# Review of a minibinder against single-stranded DNA-binding protein

The target is single-stranded DNA-binding protein from Bacteroidia.

Target sequence: MSVNKVILIGNVGQDPRVKYFDTGSAVATFPLATTDRGYTLANGTQIPERTEWHNIVASNRLAEIVDKYVHKGDKLYLEGKIRTRSYSDQSGAMRYITEIFVDNMEMLSPKGANTGAGAPQPSATQAQQPQQMQQPQQPQQQAQPSQAQPIQDNPADDLPF

Starting binder sequence: SSSFDLSGLSPRARALFEEYLRRMERLKNSPDPADAFSDLYEEFMEEAADMGEEEYFELMAFFMDAMFEFFEELERRRRS

Predicted structure:
Amino acid sequence: MSVNKVILIGNVGQDPRVKYFDTGSAVATFPLATTDRGYTLANGTQIPERTEWHNIVASNRLAEIVDKYVHKGDKLYLEGKIRTRSYSDQSGAMRYITEIFVDNMEMLSPKGANTGAGAPQPSATQAQQPQQMQQPQQPQQQAQPSQAQPIQDNPADDLPF
Amino acid sequence: SSSFDLSGLSPRARALFEEYLRRMERLKNSPDPADAFSDLYEEFMEEAADMGEEEYFELMAFFMDAMFEFFEELERRRRS
């Protein structure tokens, strides 16, 4: 019996790049950073903070979710599998790349601010609200608590060993 | 073990990757390398956008590895 399971909580290091291909497939890639905090040992030795980088790959439906909802700085929970590949670098030395292929993802950051409705600049210096239709646009609507983003994968029976 | 080498990339893709390796190396000595890296990352992604699917992901894997080395070196310099 074998287990290949990775569980990460970290911050997105750069905006994800999502590419849609003519075959209908989609793939997202982005770096995720996990950080071990620094601390001081009992003998006074200081151990510095350390950051580990992870190459995250998401496919198809997860890639579309990443495209819509994931940005640099966001905090994510990820479950996935390790795959390691090798290549030769420019000097001919063998190098290895480890990728995390995502099975499940949850957003841990607050939902990103909606900036699509750029505030009209009413030239506040000259427009003392010239006639903003102050229609009562926020009637008391109940219950719009659905801030969770749709995460495609469902809580499968993950059993870490 | 599965491996890939640069010979699977077009000459244009190899040249692109090598150019960005050189730019990363120079960036390490700039006044604020981590901040400037975001622009380099975006520029690379724009230039890689017209690659085919397999070549794009191999090129991205090379770039991610180089980026991880870049940030590890910056962290070592900060601690020294």
């Amino acid at each position: 019996m074998s287990v290949n399971k990775v569980i990460l909580i970290g911050n997105v290091g750069q905006d994800p790049r999502v590419k849609y291909f003519d075959t209908g497939s989609a793939v997202a890639t982005f770096p995720l950073a996990t950080t071990d905090r620094g601390y001081t040992l009992a003998n006074g030795t200081q151990i510095p903070e350390r950051t580990e980088w992870h190459n995250i790959v998401a496919s198809n439906r997860l890639a579309e979710i990443v495209d819509k909802y994931v940005h640099k700085g966001d905090k994510l929970y990820l479950e996935g599998k390790i795959r390691t590949r090798s290549y030769s670098d420019q000097s001919g030395a063998m190098r290895y790349i480890t990728e995390i292929f995502v099975d499940n993802m949850e957003m841990l950051s607050p939902k990103g601010a909606n900036t699509g409705a750029g505030a009209p600049q009413p030239s506040a210096t000259q427009a003392q609200q010239p006639q903003q239709m102050q229609q009562p646009q926020q009637p008391q609507q109940q219950a719009q608590p659905s801030q969770a983003q749709p995460i495609q994968d469902n809580p499968a029976d993950d059993l870490p060993f | 073990s599965s491996s890939f080498d640069l010979s699977g990339l077009s000459p244009r893709a190899r040249a692109l990757f090598e150019e960005y390796l050189r730019r990363m190396e120079r960036l390490k000595n700039s006044p604020d390398p981590a901040d400037a890296f975001s622009d380099l990352y975006e520029e690379f992604m724009e230039e890689a956008a017209d690659m085919g699917e397999e070549e794009y992901f191999e090129l991205m894997a090379f770039f991610m590895d180089a980026m991880f080395e870049f940030f590890e070196e910056l962290e070592r310099r900060r601690r020294s």

Every structure and binding outcome here is a computed prediction, not a measurement.

## 1. A61K

Binder A61, in helix 3, rests against target I97. The predicted call for A61K is weaker binding than the baseline, which remains the starting design. The mutant cannot be placed reliably on the target, so its contacts are unknown. A long, charged lysine probably fits poorly where a methyl group meets a hydrophobic side chain.

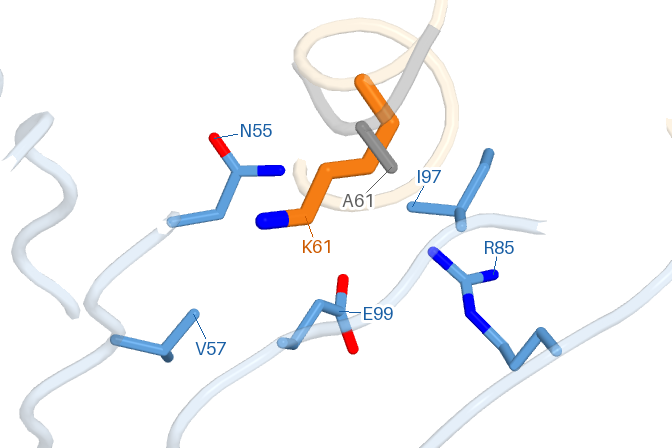
A61K, with the old side chain in gray, the new one in orange, and target N55, V57, R85, I97 and E99 in blue. In every panel, a dashed line is a polar contact in that particular model; the discussion ignores those that don't recur across predictions.

## 2. F62L

Binder F62, also in helix 3, lies against target Y87. With F62L, the binder ends up binding better in the prediction. Leucine keeps the contact, and binder L6 now reaches target Y87 too. The smaller hydrophobic side chain may let the binder's N-terminal segment settle closer. F62L joins the baseline.

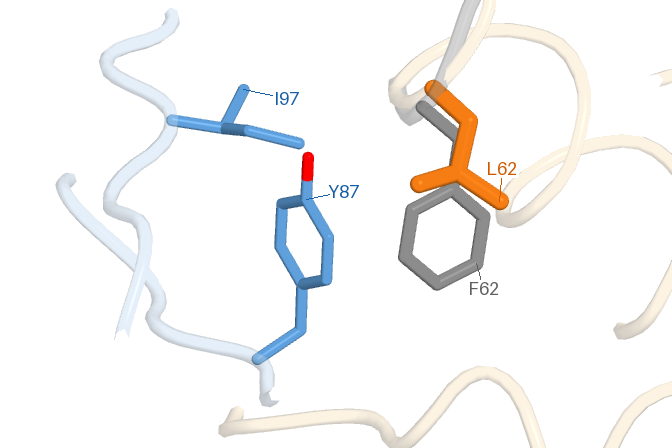
F62L, shown with target Y87 and I97.

## 3. D5V

Binder D5, in the N-terminal strand, only grazes target Y87 and S88. The computed verdict on D5V is an improved binder, and the substitution is kept. Valine makes no persistent target contact, and binder F4, L6 and S38 lose contacts with target I97, D89 and Q14, respectively. These changes do not explain the gain, though valine's preference for strand conformations may contribute.

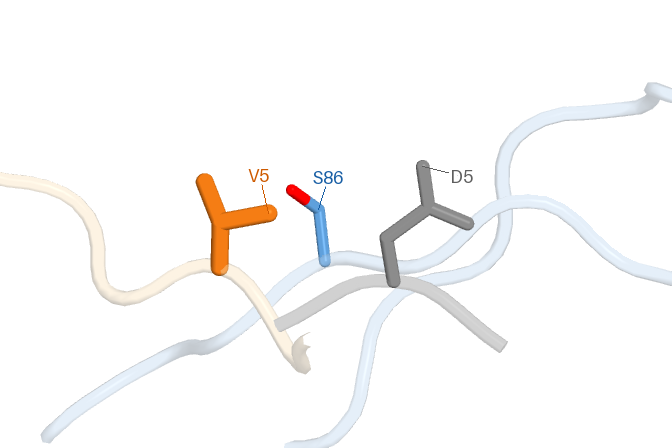
D5V near target S86, with the old binder laid onto the new pose.

## 4. M64Q and M67I

In helix 3, binder M64 nestles among target T29, F30, P31 and N55, while binder M67 touches target P31. In the M64Q and M67I mutant, predicted recognition of the target is far poorer than in the baseline, and neither substitution is kept. No reliable pose emerges. A polar amide may be costly in this largely nonpolar contact, or branched isoleucine may suit the helix poorly; the effects cannot be separated.

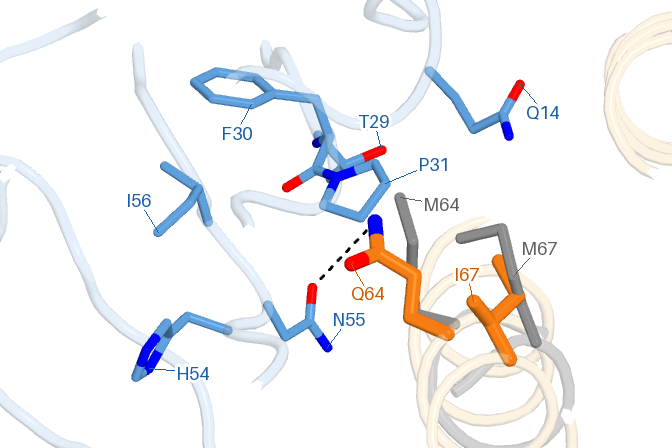
M64Q and M67I, with target residues including T29, F30, P31 and N55.

## 5. E53Y

Binder E53, in helix 3, leans on target F21 and hydrogen-bonds to target S25. For E53Y, the call is greatly weakened predicted binding, so the baseline stands. The mutant's placement is too uncertain to give contacts. A bulky ring presumably cannot reproduce glutamate's hydrogen bond in the space available.

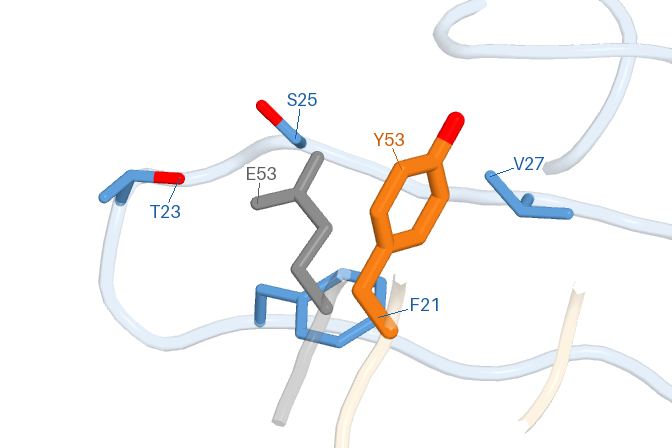
E53Y, shown with target F21, T23, S25 and V27.

## 6. M60Y

Binder M60, in helix 3, makes only glancing contact with target T29. With M60Y, the modelled binder ends up binding worse, and methionine stays.

Tyrosine presses against target T29 and hydrogen-bonds to the backbone of target F30, but the pose shifts. Binder R14 and M67 gain contacts with target Q90 and W53, respectively, while binder M64 leaves target T29 and F30 and binder D65 leaves target I97. The rigid ring seems to win its contacts by displacing its neighbours.

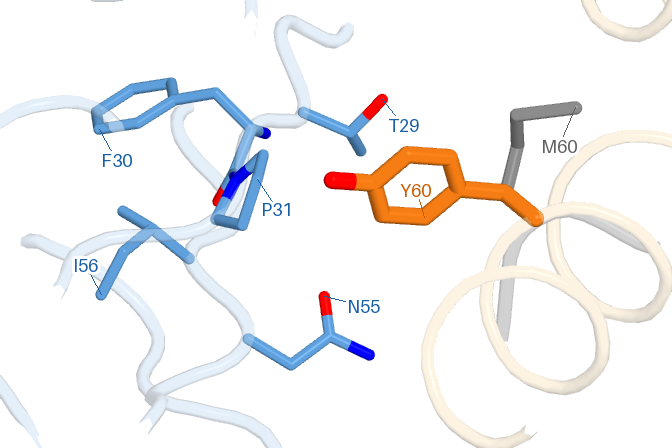
M60Y, shown with target T29, F30, P31, N55 and I56.

## 7. M45F

Binder M45, in helix 2, lies along target R17. The predicted verdict on M45F is a greatly improved binder, which becomes the baseline.

Phenylalanine touches both R17 and T29 of the target. Binder M60 gains contacts with target V27 and V57, although binder M64 gives up target T29. An aromatic face suits arginine's flat, charged group, so a cation–π interaction together with tighter hydrophobic packing nearby is a plausible explanation.

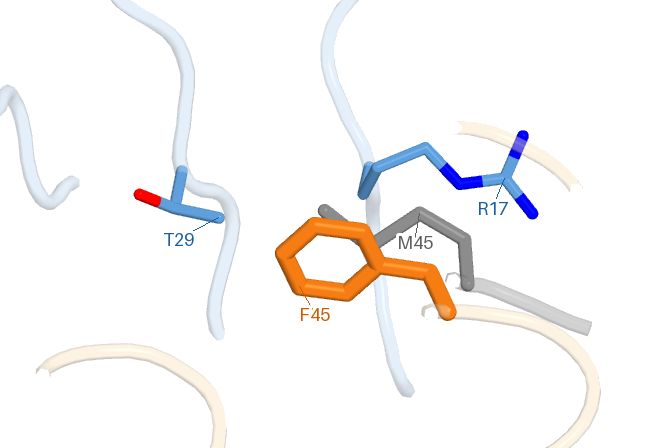
M45F, shown with target R17 and T29.

## 8. Y56D

Binder Y56, in helix 3, spans target K19, F21 and V27. In the Y56D mutant, computed recognition is far poorer than in the baseline, so tyrosine is retained. There is no dependable pose to inspect. Aspartate could in principle pair with the lysine, but it is probably too short and polar to cover this mostly hydrophobic patch.

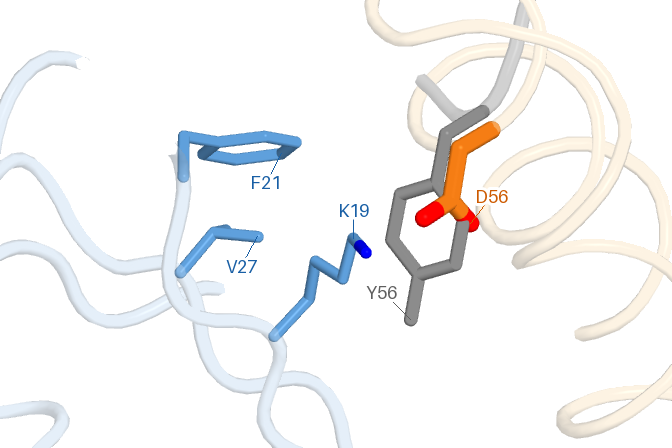
Y56D laid onto the earlier design's pose, with target K19, F21 and V27.

## 9. A49E

Binder A49, in helix 2, hydrogen-bonds through its backbone to target K19. The predicted call for A49E is essentially unchanged binding, and the baseline keeps alanine. The backbone bond persists, while binder F57 loses contact with target F21. Glutamate forms no salt bridge with the lysine, which may be why the added charge brings no benefit.

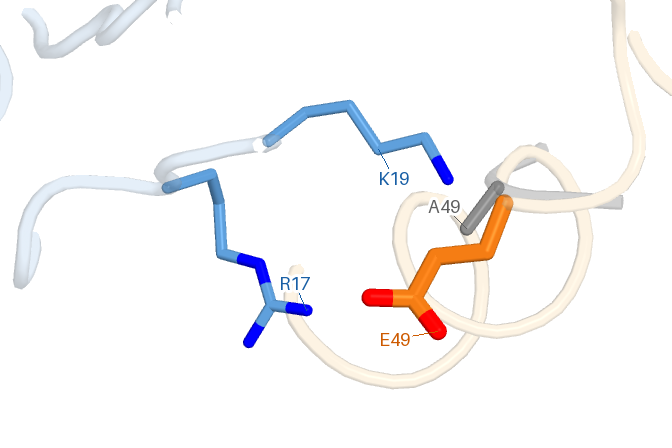
A49E, shown with target R17 and K19.

## 10. E46D and F71M

Binder E46, in helix 2, only brushes target R17, and binder F71, in helix 3, sits against target W53. With E46D and F71M, the binder ends up with better predicted binding, and both enter the baseline.

Aspartate forms a salt bridge with target R17, and methionine preserves the contact with target W53. Binder S3 also meets target S86, and binder F37 meets target Q14. The shorter acid may be better placed for the arginine, but neither substitution is tested alone, so the gain belongs to the pair.

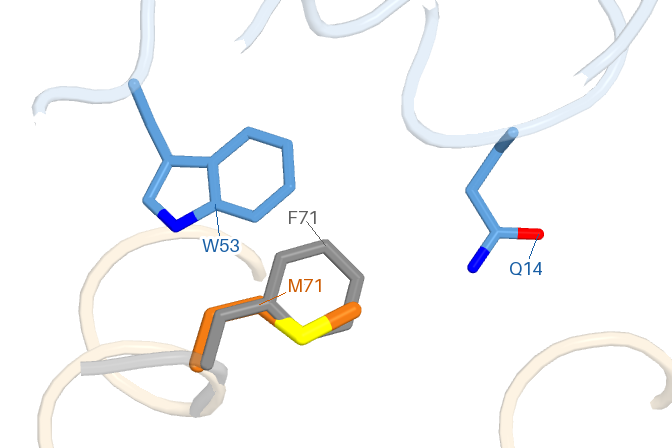
F71M, shown with target Q14 and W53.

## 11. L62E

Binder L62, in helix 3, contacts the ring of target Y87. The computed verdict on L62E is an impaired binder, so leucine stays.

Glutamate still touches target Y87, which gains a contact from binder S7 and a hydrogen bond from binder D65. However, binder S3 parts from target S86, and binder F4 loses its backbone bond to target S86 and its contact with Y87. A charge here appears to unsettle the neighbouring strand pairing.

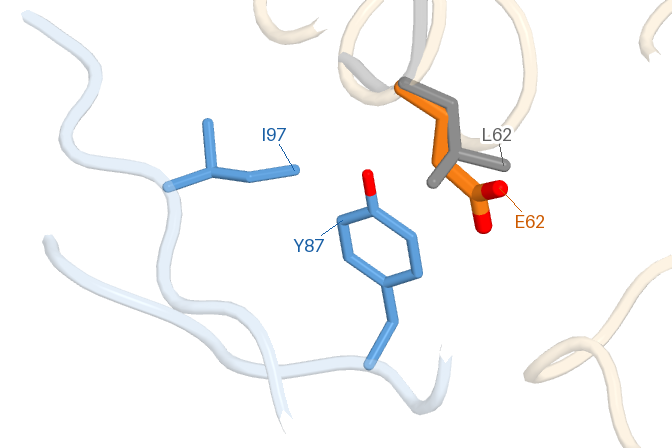
L62E, shown with target Y87 and I97.

## 12. Y41D and M60H

Binder Y41, in helix 2, lies against target Q14 and R17 and hydrogen-bonds to the backbone of target D15. Binder M60 touches target V27, T29 and V57. In the Y41D and M60H mutant, predicted recognition falls far below that of the baseline, and both substitutions are dropped.

Aspartate forms a salt bridge with target R17, while histidine touches target R17 and T29 and hydrogen-bonds to the latter. The pose shifts: binder R79 gains a salt bridge with target E49, but backbone bonds from binder F4 to target S86 and binder L6 to target S88 disappear. The new polar contacts apparently cannot replace the lost packing and pairing, though either substitution could be responsible.

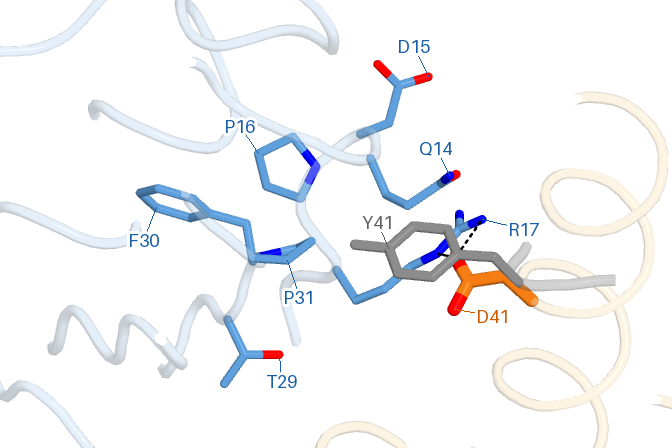
Y41D, with target residues including Q14, D15, R17 and T29.

## 13. E58N

Binder E58, in helix 3, scarcely reaches target R85. For E58N, the computed call is binding about equal to the baseline, and the substitution is not adopted. Asparagine hydrogen-bonds to target R85, but binder F4 and L6 lose their backbone bonds to target S88, and binder F57 leaves target F21. The gain and losses may roughly cancel.

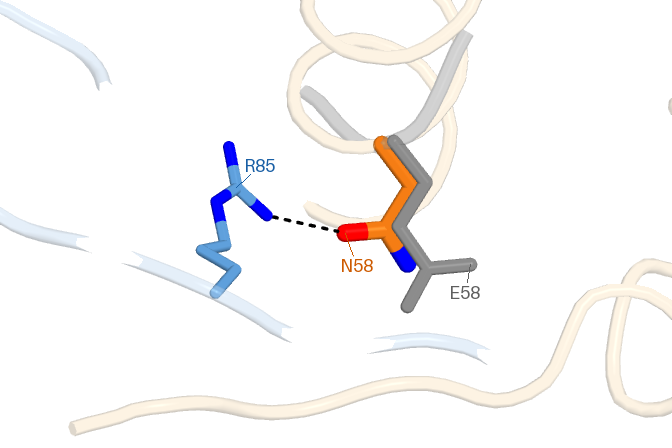
E58N, shown with target R85.

## 14. F4D and F57M

Binder F4, in the strand, pairs with the backbone of target S86 and S88 and rests on target Y87. Binder F57, in helix 3, touches target F21 and V27 and makes a backbone hydrogen bond to target R85. With F4D and F57M, the binder ends up binding worse in the model, and the baseline stands.

Aspartate only skims target R85 and S86, and methionine keeps just target V27. Binder L62 gains target I97, but binder S3, L6 and S38 lose their links to target S86, S88 and K72, respectively. Looser strand pairing and reduced aromatic packing could both matter, and their shares are unresolved.

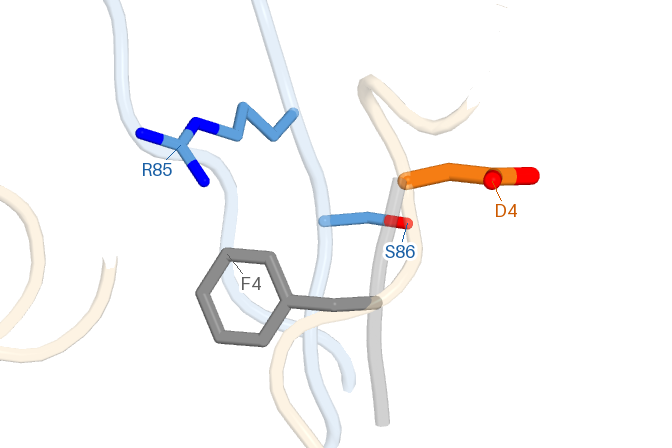
F4D near target R85 and S86, with the old binder laid onto the new pose.

## 15. Y41N

Binder Y41 contacts target Q14, R17 and the backbone of D15 from helix 2. The predicted verdict on Y41N is a severely impaired binder, so tyrosine remains.

Asparagine hardly reaches target Q14. The binder's backbone bonds to target S88 are lost, as is the bond from binder S38 to target K72, while binder M64 and D65 gain contacts with target T29 and Y87, respectively. Consistent with the mutant containing Y41D, this suggests that a short polar side chain cannot replace tyrosine's broad ring and far-reaching hydroxyl.

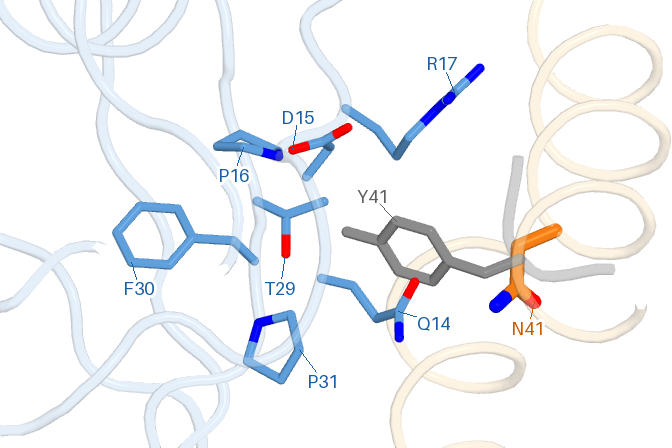
Y41N, with target residues including Q14, D15, P16 and R17.

## The final design

The best design is mutant 10, which carries D5V, M45F, E46D, F62L and F71M. Its predicted binding is far better than that of the starting design, and its interface is modelled with confidence.

Final binder sequence: SSSFVLSGLSPRARALFEEYLRRMERLKNSPDPADAFSDLYEEFFDEAADMGEEEYFELMALFMDAMFEFMEELERRRRS

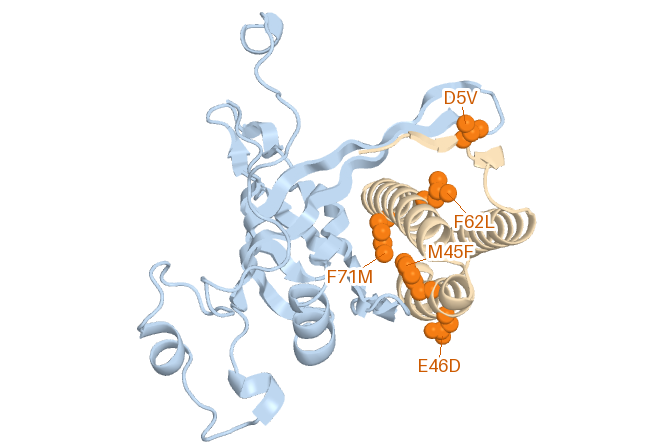
The whole final complex, with the target in pale blue, the binder in pale orange and side chains that differ from the start as orange spheres.

## What this target wants from a binder

Around target R17, the predictions favor aromatic side chains on helix 2: binder Y41, which also bonds to the backbone of target D15, and binder F45, which reaches target T29. Binder D46 adds a salt bridge, though its benefit is seen only together with M71.

Along helix 3, they favor closely fitted, mostly hydrophobic side chains. Binder Y56 and F57 cover target F21 and V27, with binder E53 bonding to target S25 alongside. Flexible M60, small A61 and aliphatic L62 are the binder's preferred residues among those tried. Binder M64 and M67 cover target P31, although they are tested only as a pair. Binder F68 against target W53, and the salt bridges from binder D65 and E69 to target R95, appear in both the starting and final models but are untested.

At the binder's N-terminus, the favored strand has F4 and V5 and pairs with target S86 and S88. Several poorer mutants lose part of this pairing, though E58N does so at no clear cost.

The predictions disfavor short polar replacements for binder Y41 or Y56, tyrosine at positions 53 or 60, lysine at 61 and glutamate at 62. They also give little reason to pursue a new hydrogen bond or salt bridge that comes at the expense of existing packing or backbone pairing.